Scientist: The target is a CBS domain-containing protein from Pseudonocardia, possibly just one domain of it: MSIVRAGAALLRSVLPGTGRARIRTCGTLAGRLDGLVAADVMTPRPYLAPGWWTVQALVEHLLGPDGPRYRVFPVVDVHGRLLGRLHLAELGAIDRDARATTTVADVARPVPPELVVDSGMPLEQVLRRPHGPCREIVVQHGGRVVGVIATTDLQRAAELAALRSDASEHDVPWNGSIGWE

The starting nanobody, numbered sequentially like the target, is: QVQLVESGGGLVQAGGSLRLSCAASRRLSWNYVTAWFRQAPGKEREFVAKITNRFGRTTYGDSVKGRFTISRDNAEYLVYLQMDSLKPEDTAVYYCAARSVKRSADRESSYAYWGQGTQVTVSS

Colleague: All structures and binding outcomes here are computational estimates, and none has been measured.

Scientist: What does Thr52His do in the binder's CDR2?

Colleague: It is predicted to destabilize the complex greatly. Thr52 only grazes the target's Asp106, and the mutant has no reliable pose. An imidazole ring may be too bulky here.

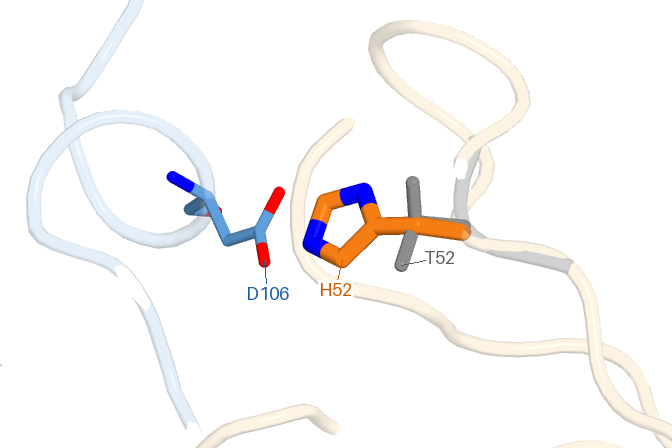
Thr52His overlaid on the reference pose near target Asp106, with the old side chain gray, the new one orange and target residues blue. Here and below, any dashes link polar atoms that lie close in one sampled model; the description keeps to bonds found in a majority of the models.

Scientist: And Thr52Arg?

Colleague: Predicted affinity is much lower than for the reference, still the starting design. Arginine could in principle turn that faint contact with the target's Asp106 into a salt bridge, but no convincing binding mode emerges. Its length may be hard to accommodate.

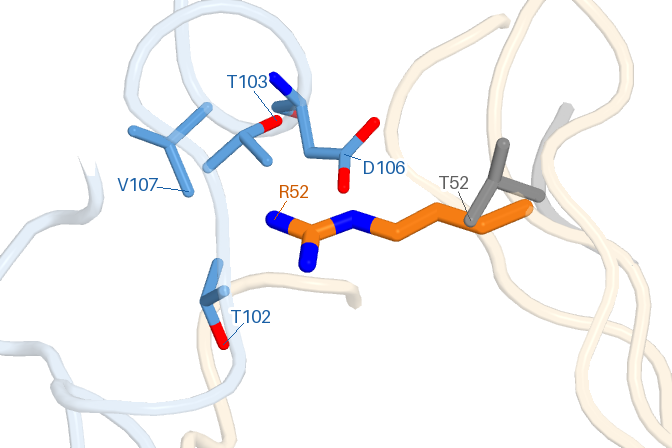
Thr52Arg overlaid on the reference pose, with target Thr102, Thr103, Asp106 and Val107.

Scientist: What about Phe55Leu, in the same loop?

Colleague: Predicted affinity is lower. Phe55 rests against the target's Leu83 and Ala105, while the mutant's placement is uncertain. Leucine is also hydrophobic, so I suspect the ring's broad, flat shape matters.

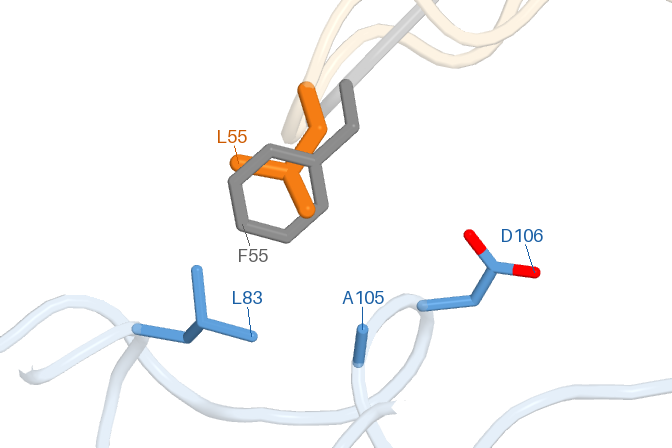
Phe55Leu beside target Leu83, Ala105 and Asp106.

Scientist: How does Thr52Asp fare?

Colleague: It is predicted to destabilize the complex severely, leaving no dependable pose. A carboxylate near the target's Asp106 could be repelled, but charge cannot explain all three replacements. More likely, threonine's small, branched shape supports the loop.

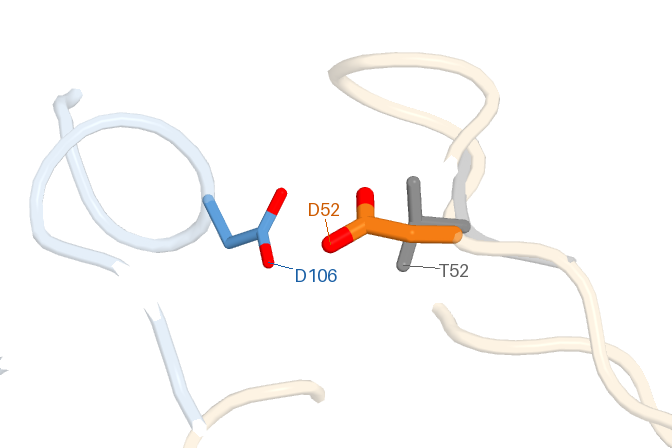
Thr52Asp overlaid on the reference pose near target Asp106.

Scientist: What happens with Arg54Gln?

Colleague: Predicted affinity falls. This CDR2 arginine hydrogen-bonds to the backbone of the target's Leu83 and Ala108 and lies against Pro110. The mutant cannot be placed with confidence; glutamine, shorter and with fewer hydrogen-bond donors, may struggle to bridge those sites.

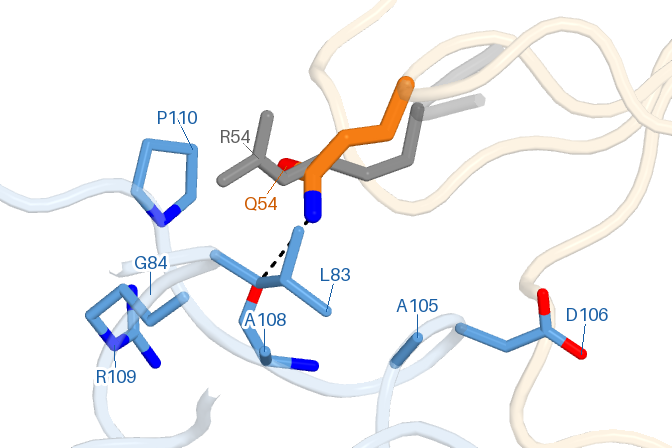
Glutamine replacing Arg54, with target Leu83, Gly84 and Ala108 to Pro110.

Scientist: And Arg54Asn?

Colleague: That too is predicted to destabilize the complex, and its pose is uncertain. Asparagine is shorter still, so it probably cannot reach both backbone sites on the target.

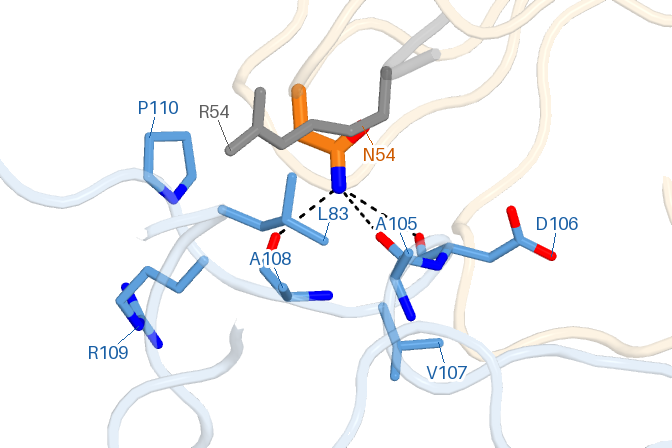
Arg54Asn with target Leu83 and Ala105 to Pro110.

Scientist: In CDR3, what does Ser104Ile do?

Colleague: Predicted affinity drops sharply. Ser104 hydrogen-bonds to the target's Asp95 and Asp97, and its backbone also bonds to Asp95. The mutant has no trustworthy pose. Isoleucine removes the hydroxyl and adds hydrophobic bulk, presumably a poor match for two carboxylates.

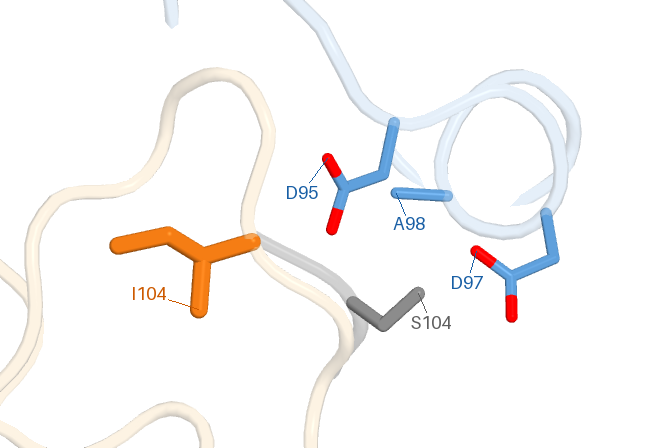
Ser104Ile overlaid on the reference pose, with target Asp95, Asp97 and Ala98.

Scientist: What about Lys102Arg, also in CDR3?

Colleague: Predicted affinity is essentially unchanged, so the reference stays. Both residues lie against the target's Ala93 and Ile94 and make a backbone-to-backbone hydrogen bond with Asp95. Arginine also brings its positive charge near the target's Arg109, with no evident net cost.

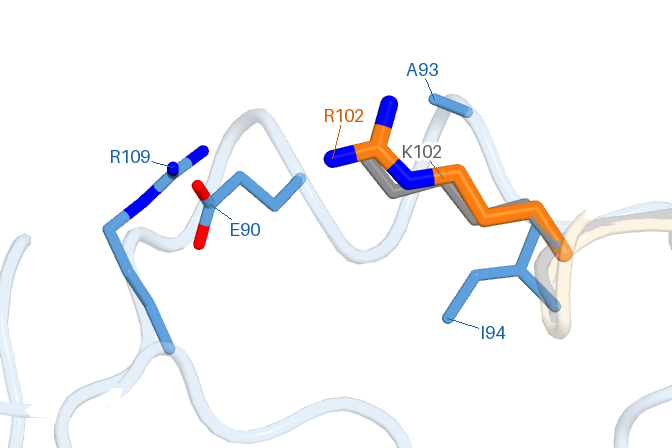
Lys102Arg with target Glu90, Ala93, Ile94 and Arg109.

Scientist: How does Phe55Tyr compare?

Colleague: It is predicted to destabilize the complex. The ring remains, yet the mutant has no well-defined pose. The added hydroxyl may be unwelcome where phenylalanine meets the target's nonpolar Leu83 and Ala105.

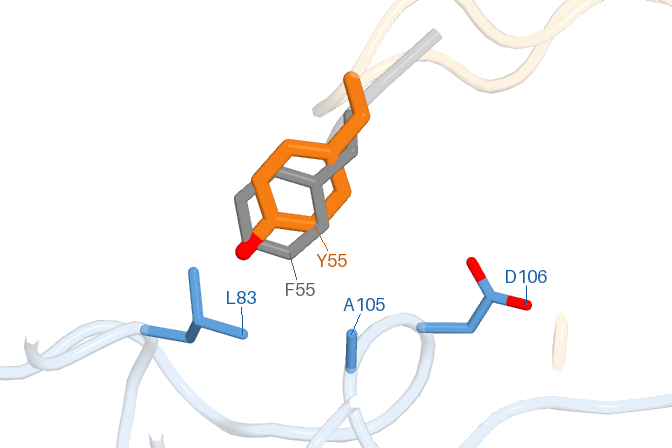
Phe55Tyr beside target Leu83, Ala105 and Asp106.

Scientist: And Arg54Leu?

Colleague: Predicted affinity is far lower, with no reliable pose. Leucine might suit the target's Pro110, but its side chain cannot replace arginine's hydrogen bonds to the Leu83 and Ala108 backbone.

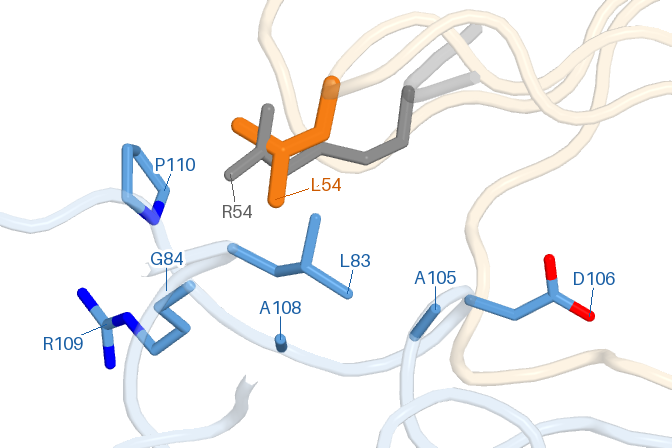
Arg54Leu with target Leu83, Gly84 and Ala108 to Pro110.

Scientist: What comes of Phe55Asn?

Colleague: A large loss of predicted affinity. The pose is unresolved, but a small polar amide seems ill suited to covering the target's Leu83 and Ala105. With leucine and tyrosine also falling short, this spot appears to prefer a wholly nonpolar aromatic ring.

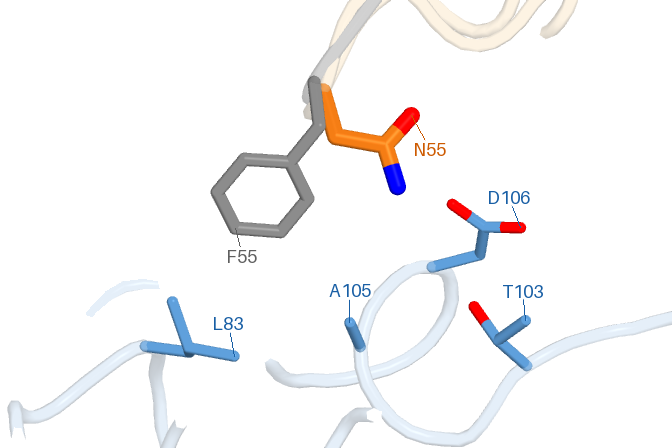
Phe55Asn overlaid on the reference pose, with target Leu83, Thr103, Ala105 and Asp106.

Scientist: What does Ala105Pro do in the binder's CDR3?

Colleague: It is predicted to stabilize the complex, and this mutant becomes the reference. The alanine has no consistent target contact, and proline just brushes the target's Thr101. Nearby, the binder's Arg107 gains a salt bridge with the target's Asp95, while the binder's Lys102 loses contact with the target's Ala93. Proline restricts the backbone, so it may hold the loop in a favorable shape.

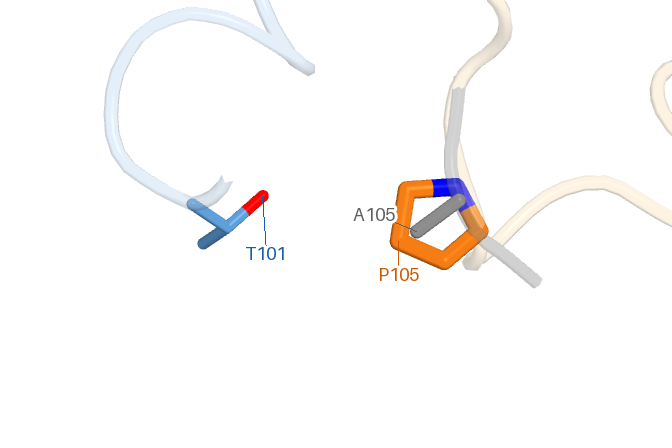
Binder Ala105Pro near target Thr101.

Scientist: And adding Lys50Arg in CDR2?

Colleague: Predicted affinity is higher, so the reference now carries Lys50Arg + Ala105Pro. Lysine makes no lasting contact with the target, and arginine only skims its Thr101. However, the binder's Arg57 gains a hydrogen bond to the backbone of that threonine, so the benefit may be indirect, through positioning a neighbor.

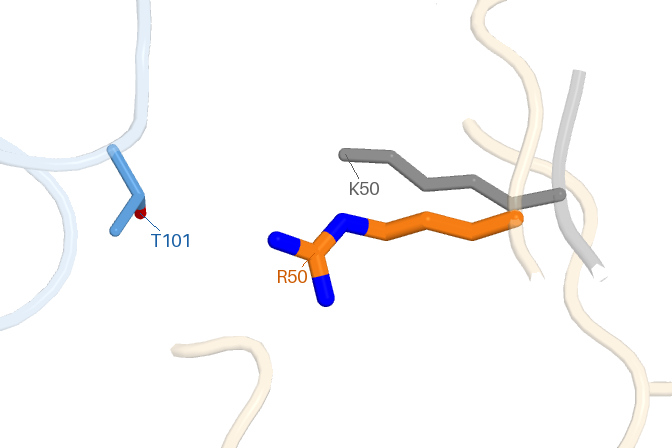
Lys50Arg near target Thr101.

Scientist: What about Ser104Arg on that background?

Colleague: It is predicted to destabilize the complex substantially. Arginine keeps the backbone hydrogen bond to the target's Asp95 and replaces serine's hydrogen bond to Asp97 with packing and a salt bridge. But the binder's Arg107 loses its own salt bridge with Asp95. Taken with the isoleucine mutant, this suggests that a large side chain disturbs the local network even when its charge is complementary.

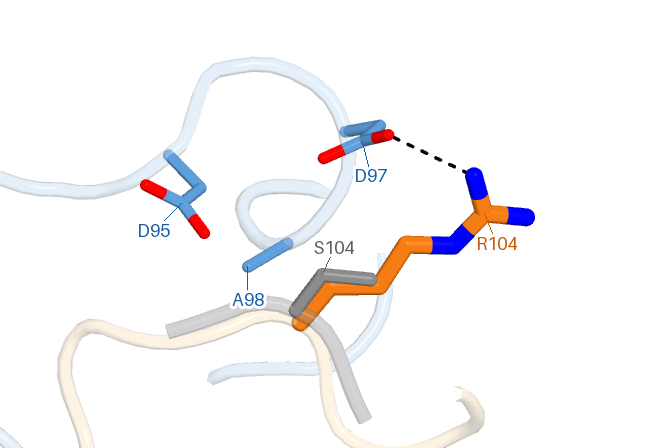
Ser104Arg with target Asp95, Asp97 and Ala98.

Scientist: How does Arg54Tyr fare?

Colleague: Predicted affinity is much lower, and the binding mode is uncertain. A rigid ring with one hydroxyl probably cannot reproduce arginine's bonds to the backbone of the target's Leu83 and Ala108.

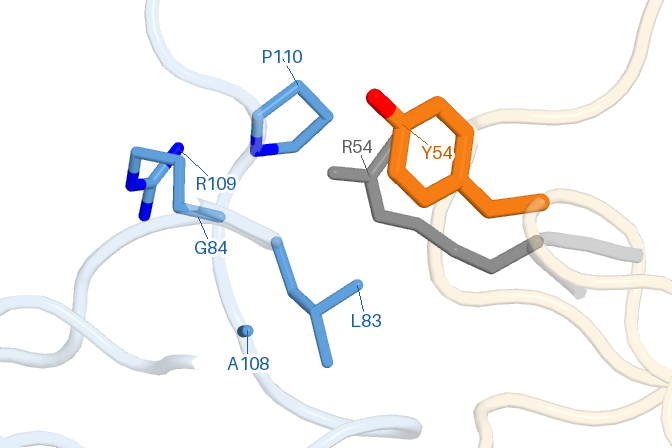
Arg54Tyr with target Leu83, Gly84 and Ala108 to Pro110.

Scientist: And Arg54Asn, this time with Lys50Arg + Ala105Pro present?

Colleague: Predicted affinity is again lower, though now there is a pose to read. Asparagine stays against the target's Pro110 and hydrogen-bonds to the backbone of Ala105, Asp106 and Ala108, but no longer reaches Leu83. The binder's Phe55 shifts from the target's Ala105 to Ala108 and Pro110. The binder's Arg57 picks up that Ala105 contact but loses its bond to the target's Thr101, and the binder's Trp30 leaves the target's Val107. The new bonds apparently do not make up for this rearrangement.

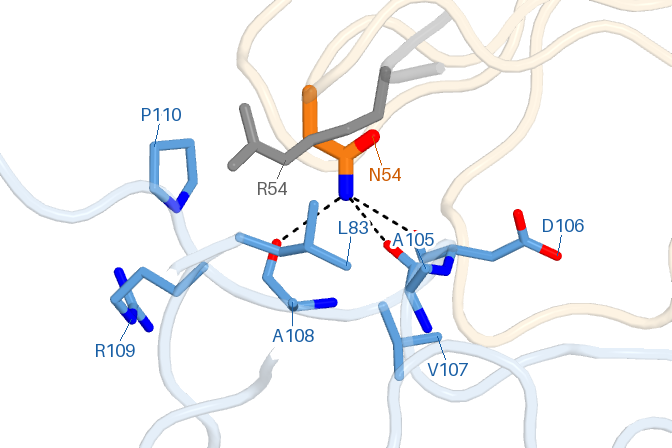
Arg54Asn in the Lys50Arg + Ala105Pro background, with target Leu83 and Ala105 to Pro110.

Scientist: What does Lys102Tyr do?

Colleague: It is predicted to stabilize the complex and is carried forward. In the current reference, lysine lies against the target's Ala93 and Ile94. Tyrosine covers Ile94 and Val107 instead and keeps the backbone bond with Asp95. The binder's Arg103 gains a hydrogen bond to the target's Ala93 backbone, and the binder's Arg54 gains contact with the target's Asp106. A ring plausibly suits those two hydrophobic side chains better than lysine or arginine does.

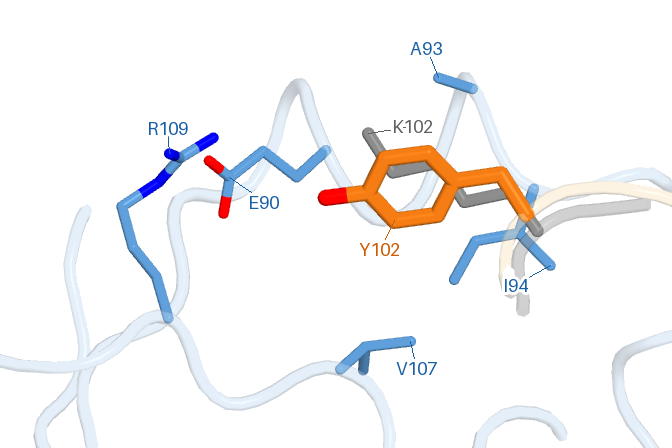
Lys102Tyr with target Glu90, Ala93, Ile94, Val107 and Arg109.

Scientist: Which design is best overall?

Colleague: Lys50Arg + Lys102Tyr + Ala105Pro, which has a confidently modelled interface and far higher predicted affinity than the start. Its sequence is: QVQLVESGGGLVQAGGSLRLSCAASRRLSWNYVTAWFRQAPGKEREFVARITNRFGRTTYGDSVKGRFTISRDNAEYLVYLQMDSLKPEDTAVYYCAARSVYRSPDRESSYAYWGQGTQVTVSS

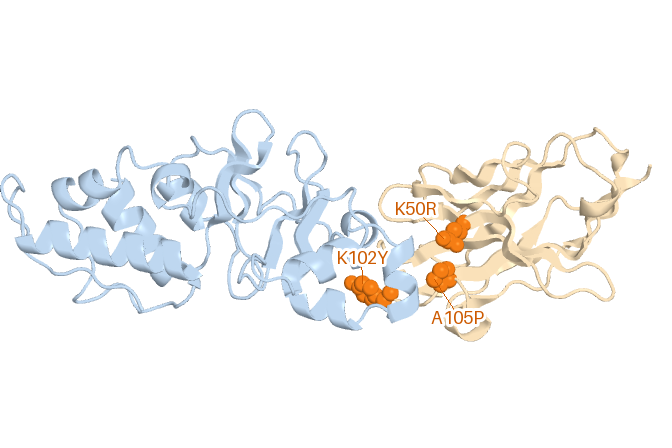
The final complex, with the target pale blue, the binder pale orange and the mutated side chains as orange spheres.

Scientist: So what does this target want from a binder?

Colleague: The predictions favor aromatic side chains on its nonpolar patches: the binder's Phe55 on the target's Leu83 and Ala105, and Tyr102 on Ile94 and Val107. The binder's Trp30 in CDR1 also covers the target's Val107 to Pro110, though no mutant tests it.

On the polar side, they favor a long hydrogen-bond donor, Arg54, reaching the target's Leu83 and Ala108 backbone, and a small Ser104 beside the target's Asp95 and Asp97. In the final model, the binder's Arg57 forms a salt bridge with the target's Asp106, Arg103 with Asp95, and Arg107 with both Asp95 and Asp97. The binder's Arg50 and Pro105, the latter now resting on the target's Ala98, seem to help mainly by shaping the loops.

The predictions argue against replacing the binder's Thr52 with larger or charged residues, swapping Arg54 for an amide or a hydrophobic residue, shrinking Phe55 or making it polar, and adding bulk at Ser104, even for a new salt bridge.